The target is a retroviral-like aspartic protease family protein from Chloroflexota.

Target sequence: MTISFEYDSGYPGPAFPVMEISLSNHKGEHLTAVTAYIDTGSDASTIPLAILGQIAARHLDHRWARAIEGTRYAVNTYLVTIHIGSEQLNGIQVIANEHTDEVIIGRDVLNQLHLTLDGLGLTTTISQLDS

Starting antibody Fv, numbered sequentially along each chain: VH: QVQLQQSDAELVKPGASVKISCKASGYTFIGYVMHWVKQKPEQGLEWIGYIIPGSGKTKYNEKFKGKATLTADKSSSTAYMQLNSLTSEDSAVYFCKMGYPDYWGQGTTLTVSS VL: DIVMTQSQKFMSTSLGNRVSVTCKASQNIFNRLAWFQQKPGQSPKTLIYSASNRYSGVPDRFTGSGSGTDFTLTINNVQSEDLAEYFCQQNRKHPQTFGGGTKLEIK

Every structure and outcome here is computed, and nothing has been measured.

## Heavy-chain 100, light-chain 50

Does mutating heavy-chain Tyr100 to Ser and light-chain Ser50 to Arg improve predicted binding? Yes. Light-chain Ser50 only hydrogen-bonds to target Tyr37, whereas the longer, positive arginine lies against Tyr11 and Tyr37 and forms salt bridges with Asp101 and Glu102. Heavy-chain Ser100 gives up most of the tyrosine's contact with target Pro12 and Gly13. The charge pairing plausibly helps, though neither mutation is tested alone. This mutant becomes the incumbent, the best design so far.

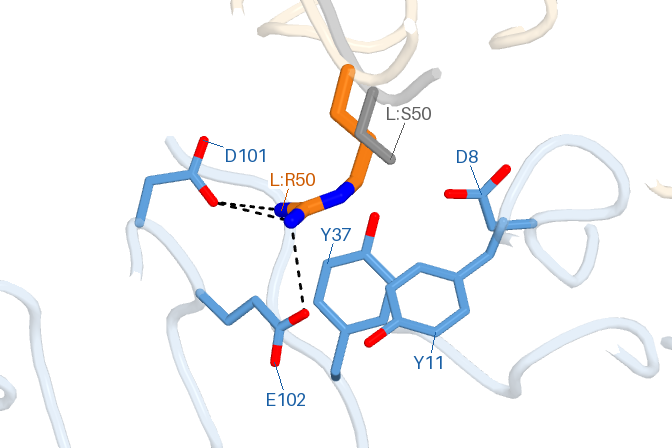
Light-chain Ser50 to Arg near target Tyr37, Asp101 and Glu102, with the old side chain gray, the new one orange and target residues blue. In every panel, a dashed line is a polar contact in that particular model; the text goes by what most predictions agree on, which may be fewer bonds.

## Light-chain 49

Does light-chain Tyr49 to Ile make the antibody stickier in the model? No, far less sticky. This framework tyrosine rests on target Pro12, and with isoleucine no reliable complex emerges. A branched side chain may be a poor substitute for a flat ring against proline.

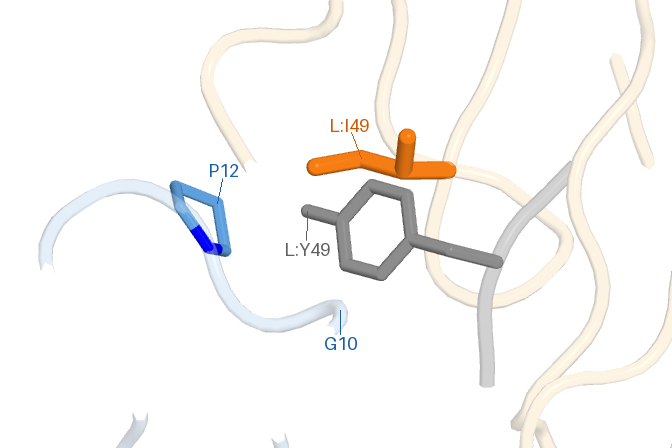
Light-chain Tyr49 to Ile beside target Gly10 and Pro12.

## Heavy-chain 32, 33 and 52

What do heavy-chain Tyr32 to His, Val33 to Arg and Ile52 to Tyr do to predicted binding? They impair it severely. The original residues cover target Gly13, Pro14, Gly121 and Leu122, and the mutant cannot be placed with confidence. Added charge and bulk probably suit these nonpolar patches poorly, but the blame cannot be divided.

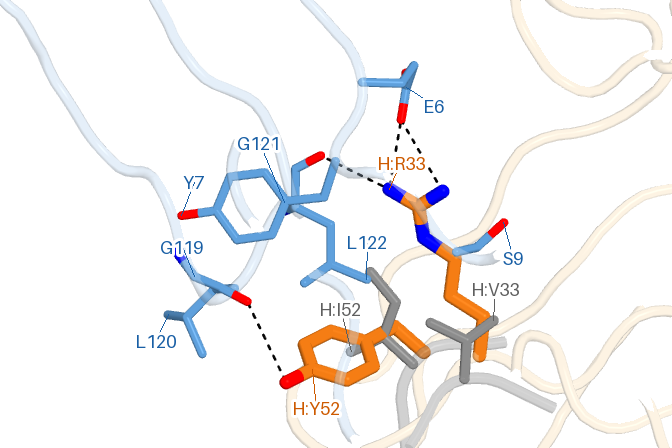
Heavy-chain Val33 to Arg and Ile52 to Tyr near target Gly121 and Leu122.

## Heavy-chain 50 and 57, light-chain 91

Where does a mutant with heavy-chain Tyr50 to Gly, Lys57 to Ile and light-chain Asn91 to Ser stand against the incumbent? About level in predicted binding. Heavy-chain Ile57 settles against target Leu120, which the lysine only grazes. Meanwhile, heavy-chain Gly50 loses faint contacts with target Glu6 and Leu122, and light-chain Ser91 drops the hydrogen bond to Asp8. Gains and losses may cancel, and the incumbent stays.

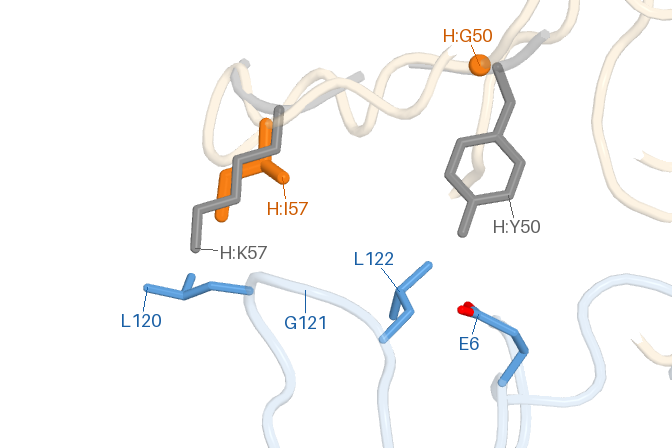
Heavy-chain Tyr50 to Gly and Lys57 to Ile near target Glu6, Leu120 and Leu122.

## Heavy-chain 100, light-chain 50 and 91

Suppose we mutate heavy-chain Ser100 to Tyr, light-chain Arg50 to Ser and light-chain Asn91 to Gly. Is the predicted binding poorer? Yes, much poorer, with no trustworthy bound structure. This undoes the first mutant, removing the arginine's salt bridges, and also deletes the side chain that hydrogen-bonds to target Asp8. The combined losses may be too much.

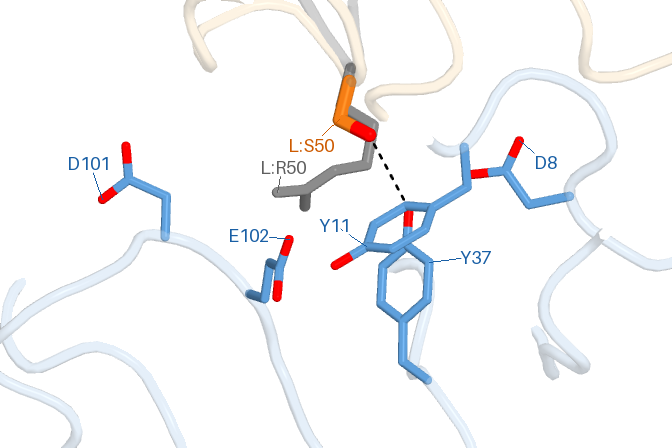
Light-chain Arg50 to Ser near target Tyr37, Asp101 and Glu102.

## Heavy-chain 31

Does heavy-chain Gly31 to Thr improve predicted binding? Yes. Glycine, with no side chain, scarcely reaches target Pro14, while threonine sits against its ring. Heavy-chain Tyr50 also closes in on target Leu122. This lone mutation probably works by adding nonpolar contact, and it is carried forward.

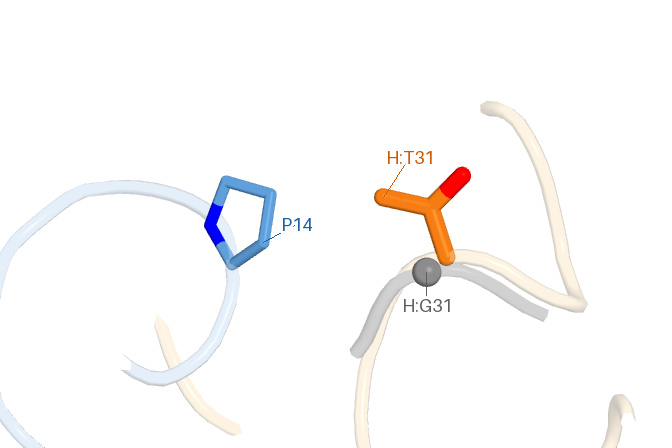
Heavy-chain Gly31 to Thr beside target Pro14.

## Light-chain 31 and 49

Do light-chain Asn31 to Lys and Tyr49 to Gln make the modelled antibody stickier? No, about equally sticky. Lys31 forms a salt bridge with target Asp101 where the asparagine has no stable partner, and Gln49 meets target Gly10 instead of Pro12. However, light-chain Arg50 and Asn53 let go of Asp101, and light-chain Asn91 releases Asp8. The exchange looks even, and neither mutation is kept.

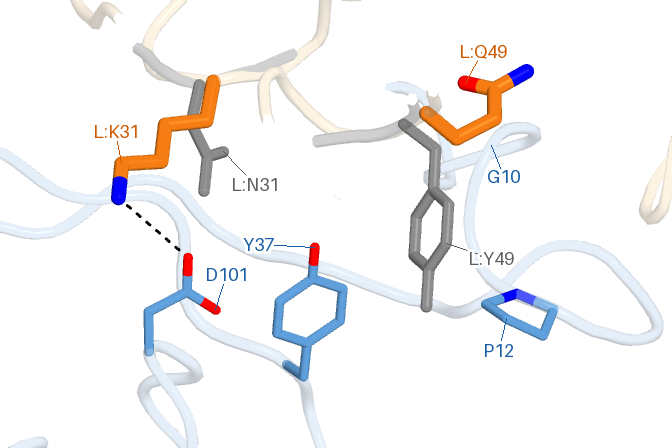
Light-chain Asn31 to Lys and Tyr49 to Gln near target Gly10, Pro12 and Asp101.

## Heavy-chain 33, light-chain 31 and 94

What do heavy-chain Val33 to Ile, light-chain Asn31 to Lys and light-chain His94 to Leu do to predicted binding? They enhance it. Isoleucine, one carbon larger, firms up a marginal contact with target Leu122. Lysine again pairs with target Asp101, and leucine lies against Glu6 as histidine does. Heavy-chain Tyr50 gains a hydrogen bond to Glu6, while light-chain Asn53 loses its bond to Asp101. All three mutations enter the incumbent and share the credit.

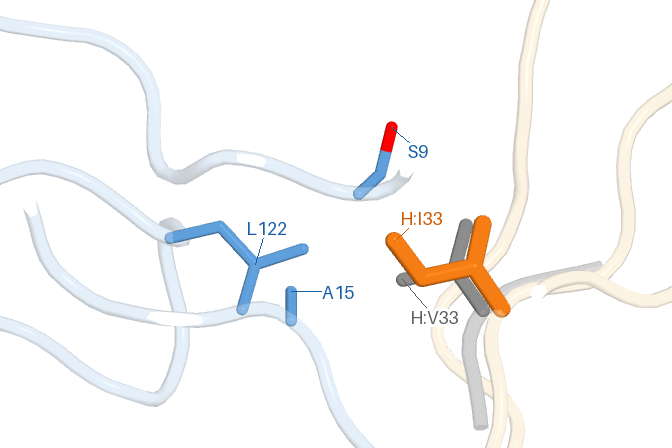
Heavy-chain Val33 to Ile near target Ser9, Ala15 and Leu122.

## Light-chain 49

Where does light-chain Tyr49 to Gln, on its own, stand against this incumbent? Far behind in predicted binding. Glutamine again trades target Pro12 for Gly10. Heavy-chain Tyr50 and light-chain Asn91 lose their hydrogen bonds to target Glu6 and Asp8, despite new contacts from heavy-chain Lys59 and Ser100. In the earlier, level mutant, adding light-chain Lys31 may have masked the cost of losing the ring.

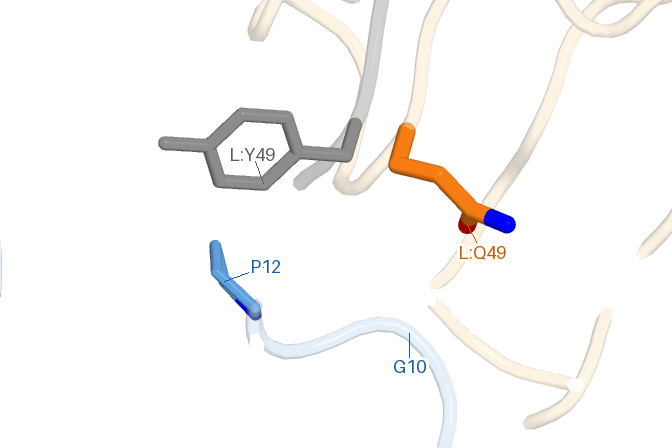
Light-chain Tyr49 to Gln beside target Gly10 and Pro12.

## Light-chain 49, 50 and 94

Suppose the light chain carries Tyr49 to Phe, Arg50 to Lys and Leu94 to Phe. Is it a poorer binder in the prediction? Yes, far poorer, and its position on the target is uncertain. Lysine keeps the charge but may not match arginine's broad tip, which engages target Tyr37, Asp101 and Glu102 together. The lost hydroxyl at light-chain 49 or extra bulk near target Glu6 could also be responsible.

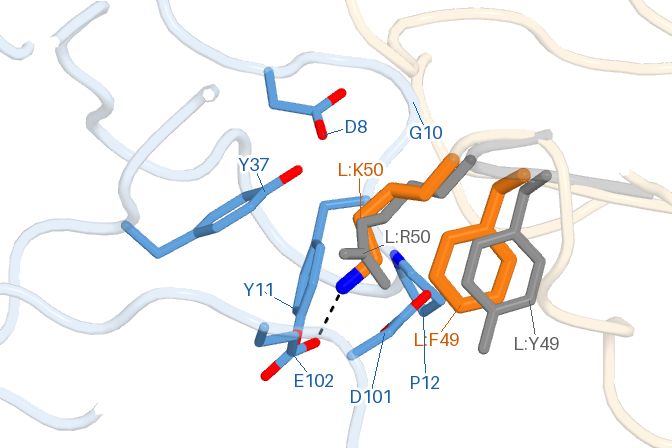
Light-chain Tyr49 to Phe and Arg50 to Lys near target Pro12, Tyr37, Asp101 and Glu102.

## Heavy-chain 50 and 100, light-chain 92

Do heavy-chain Tyr50 to Arg, Ser100 to Ile and light-chain Arg92 to Gly improve predicted binding? No, they make it much worse. Heavy-chain Arg50 gains a salt bridge with target Glu6 but leaves Leu122, and light-chain Gly92 forfeits the bridge to Glu20. In the incumbent, heavy-chain Ser100 now hydrogen-bonds to the backbone of target Gly10 and Gly13, and isoleucine loses both bonds. Light-chain Arg32 also releases the target backbone at Glu6 and Tyr7. One new charge pair apparently cannot cover these losses.

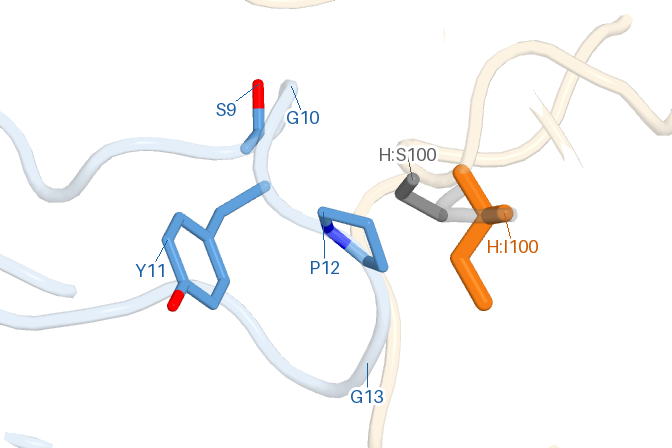
Heavy-chain Ser100 to Ile beside target Gly10, Pro12 and Gly13.

## Heavy-chain 58 and 99, light-chain 96

Do heavy-chain Thr58 to Ala, Gly99 to Ser and light-chain Gln96 to Phe make the antibody stickier in the model? Yes, stickier. Light-chain Phe96 swaps a hydrogen bond to target Ser9 for contact with Glu6, which light-chain Leu94 vacates. Heavy-chain Ile33 shifts from target Leu122 to Ser9, and heavy-chain Tyr50 and Ile52 add contacts with Glu6 and Gly121. Heavy-chain 58 stays off the target and 99 only brushes Ser9, so the contacts don't reveal their roles. Repacking may explain the gain, and all three mutations are kept.

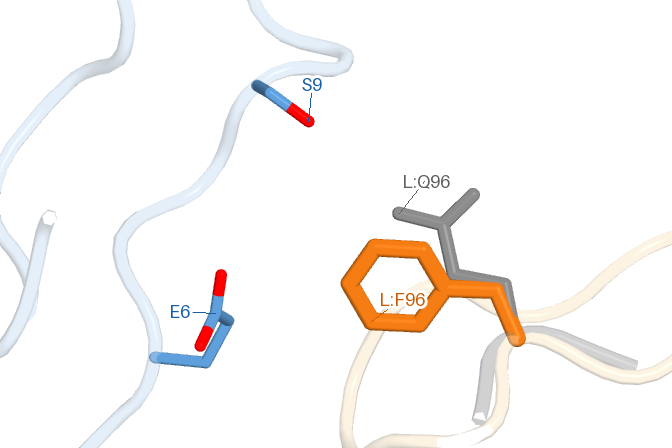
Light-chain Gln96 to Phe near target Glu6 and Ser9.

## Heavy-chain 100, light-chain 31 and 91

What do heavy-chain Ser100 to Ile, light-chain Lys31 to Asp and light-chain Asn91 to His do to predicted binding? They impair it sharply. Isoleucine retains the backbone bond to target Gly13 but loses the bond to Gly10. Aspartate breaks the salt bridge with target Asp101 and brings like charges together. Histidine preserves the hydrogen bond to target Asp8, making the other two mutations likelier culprits.

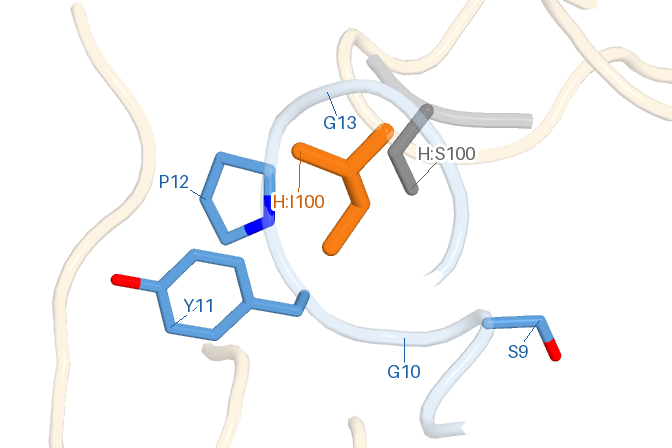
Heavy-chain Ser100 to Ile beside target Gly10, Pro12 and Gly13.

## Heavy-chain 52 and 100

Where does the mutant with heavy-chain Ile52 to Thr and Ser100 to Trp stand? Far behind the incumbent in predicted binding. The smaller, polar threonine loses target Gly121 and Leu122, and nearby heavy-chain Ser55 releases Leu120. Tryptophan covers target Pro12 and Gly13 but sacrifices both of serine's hydrogen bonds. This loop seems to favor a small polar partner, although heavy-chain 100 is never changed alone.

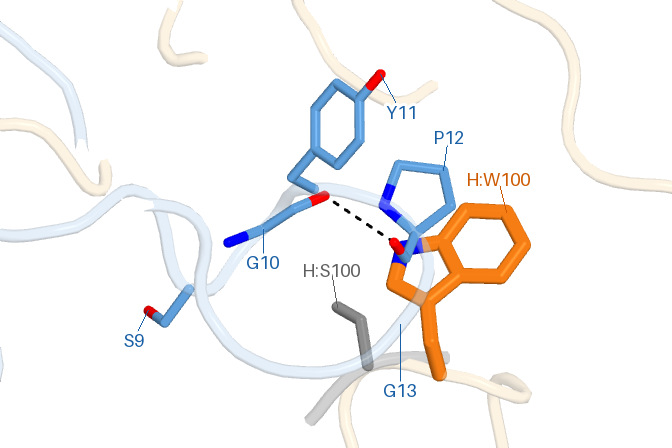
Heavy-chain Ser100 to Trp beside target Gly10, Pro12 and Gly13.

## Heavy-chain 33 and 52, light-chain 30

Suppose we mutate heavy-chain Ile33 to Asn, heavy-chain Ile52 to Tyr and light-chain Phe30 to Trp. Is the predicted binding poorer? Yes. Asparagine only skims target Ser9, tyrosine keeps Leu122 but loses Gly121, and tryptophan holds Glu20, Ala33 and Val34 but loses Thr35. Each fit looks looser, even with the larger rings.

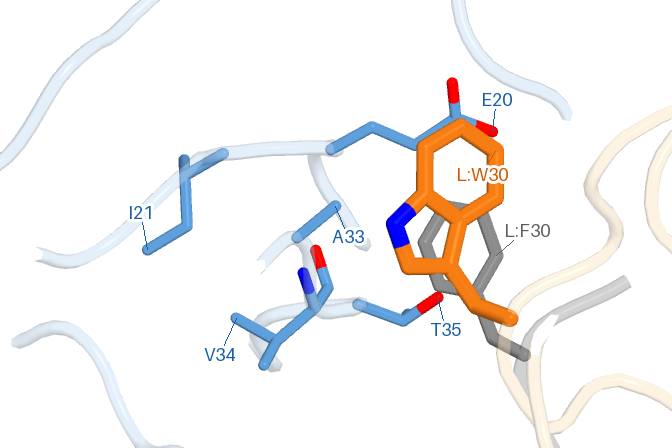
Light-chain Phe30 to Trp near target Glu20, Ala33, Val34 and Thr35.

## Heavy-chain 33 and 99, light-chain 92

Do heavy-chain Ile33 to Leu, Ser99 to Ala and light-chain Arg92 to Lys improve predicted binding? No, they make it worse. Leucine meets target Leu122 instead of Ser9, and alanine, like serine, hardly reaches Ser9. Lysine, though positive, fails to keep the salt bridge with target Glu20. That loss plausibly matters, as may heavy-chain Ser55 losing its bond to the Leu120 backbone.

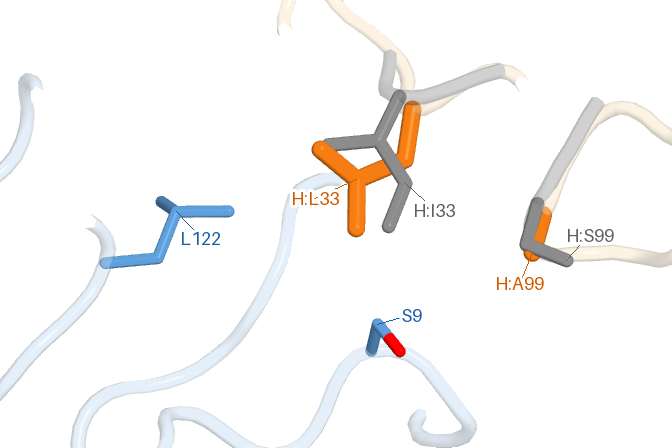
Heavy-chain Ile33 to Leu and Ser99 to Ala near target Ser9 and Leu122.

## What this target wants

The best design overall is the incumbent formed by adding heavy-chain Ala58, Ser99 and light-chain Phe96. It also carries heavy-chain Thr31, Ile33 and Ser100, and light-chain Lys31, Arg50 and Leu94. Its interface is confidently modelled, and its predicted binding is far better than the starting antibody's.

Final sequence: VH: QVQLQQSDAELVKPGASVKISCKASGYTFITYIMHWVKQKPEQGLEWIGYIIPGSGKAKYNEKFKGKATLTADKSSSTAYMQLNSLTSEDSAVYFCKMSSPDYWGQGTTLTVSS VL: DIVMTQSQKFMSTSLGNRVSVTCKASQNIFKRLAWFQQKPGQSPKTLIYRASNRYSGVPDRFTGSGSGTDFTLTINNVQSEDLAEYFCQQNRKLPFTFGGGTKLEIK

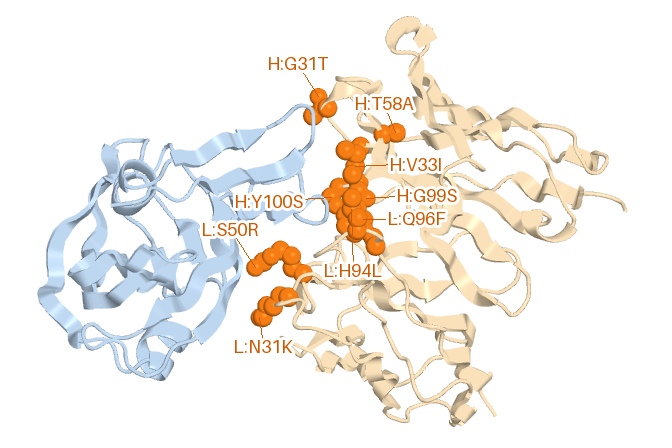
The final complex, with the target pale blue, the antibody pale orange and side chains that differ from the start as orange spheres.

The predictions favor positive side chains facing the target's acids: light-chain Arg50 and Lys31 at Asp101, with Arg50 also reaching Glu102, light-chain Arg92 at Glu20, and heavy-chain Lys59 at Glu6.

Along the target's Glu6 to Pro14 stretch, they favor hydrogen bonds from heavy-chain Tyr50 and the small Ser100, and from light-chain Arg32 and Asn91. Close packing complements these, with light-chain Tyr49 on Pro12, light-chain Phe96 on Glu6, and heavy-chain Thr31 and Tyr32 on Pro14. Fitted hydrophobic residues complete the interface: heavy-chain Ile33 at target Ser9, heavy-chain Ile52 at Leu122, and light-chain Phe30 around Ala33 and Val34.

The clearest predicted warning is against replacing light-chain Tyr49 with isoleucine or glutamine. On weaker evidence from combined mutations, the predictions also disfavor bulk at heavy-chain 100, polar residues at heavy-chain 33 and 52, an acid at light-chain 31, and lysine in place of arginine at light-chain 50 or 92.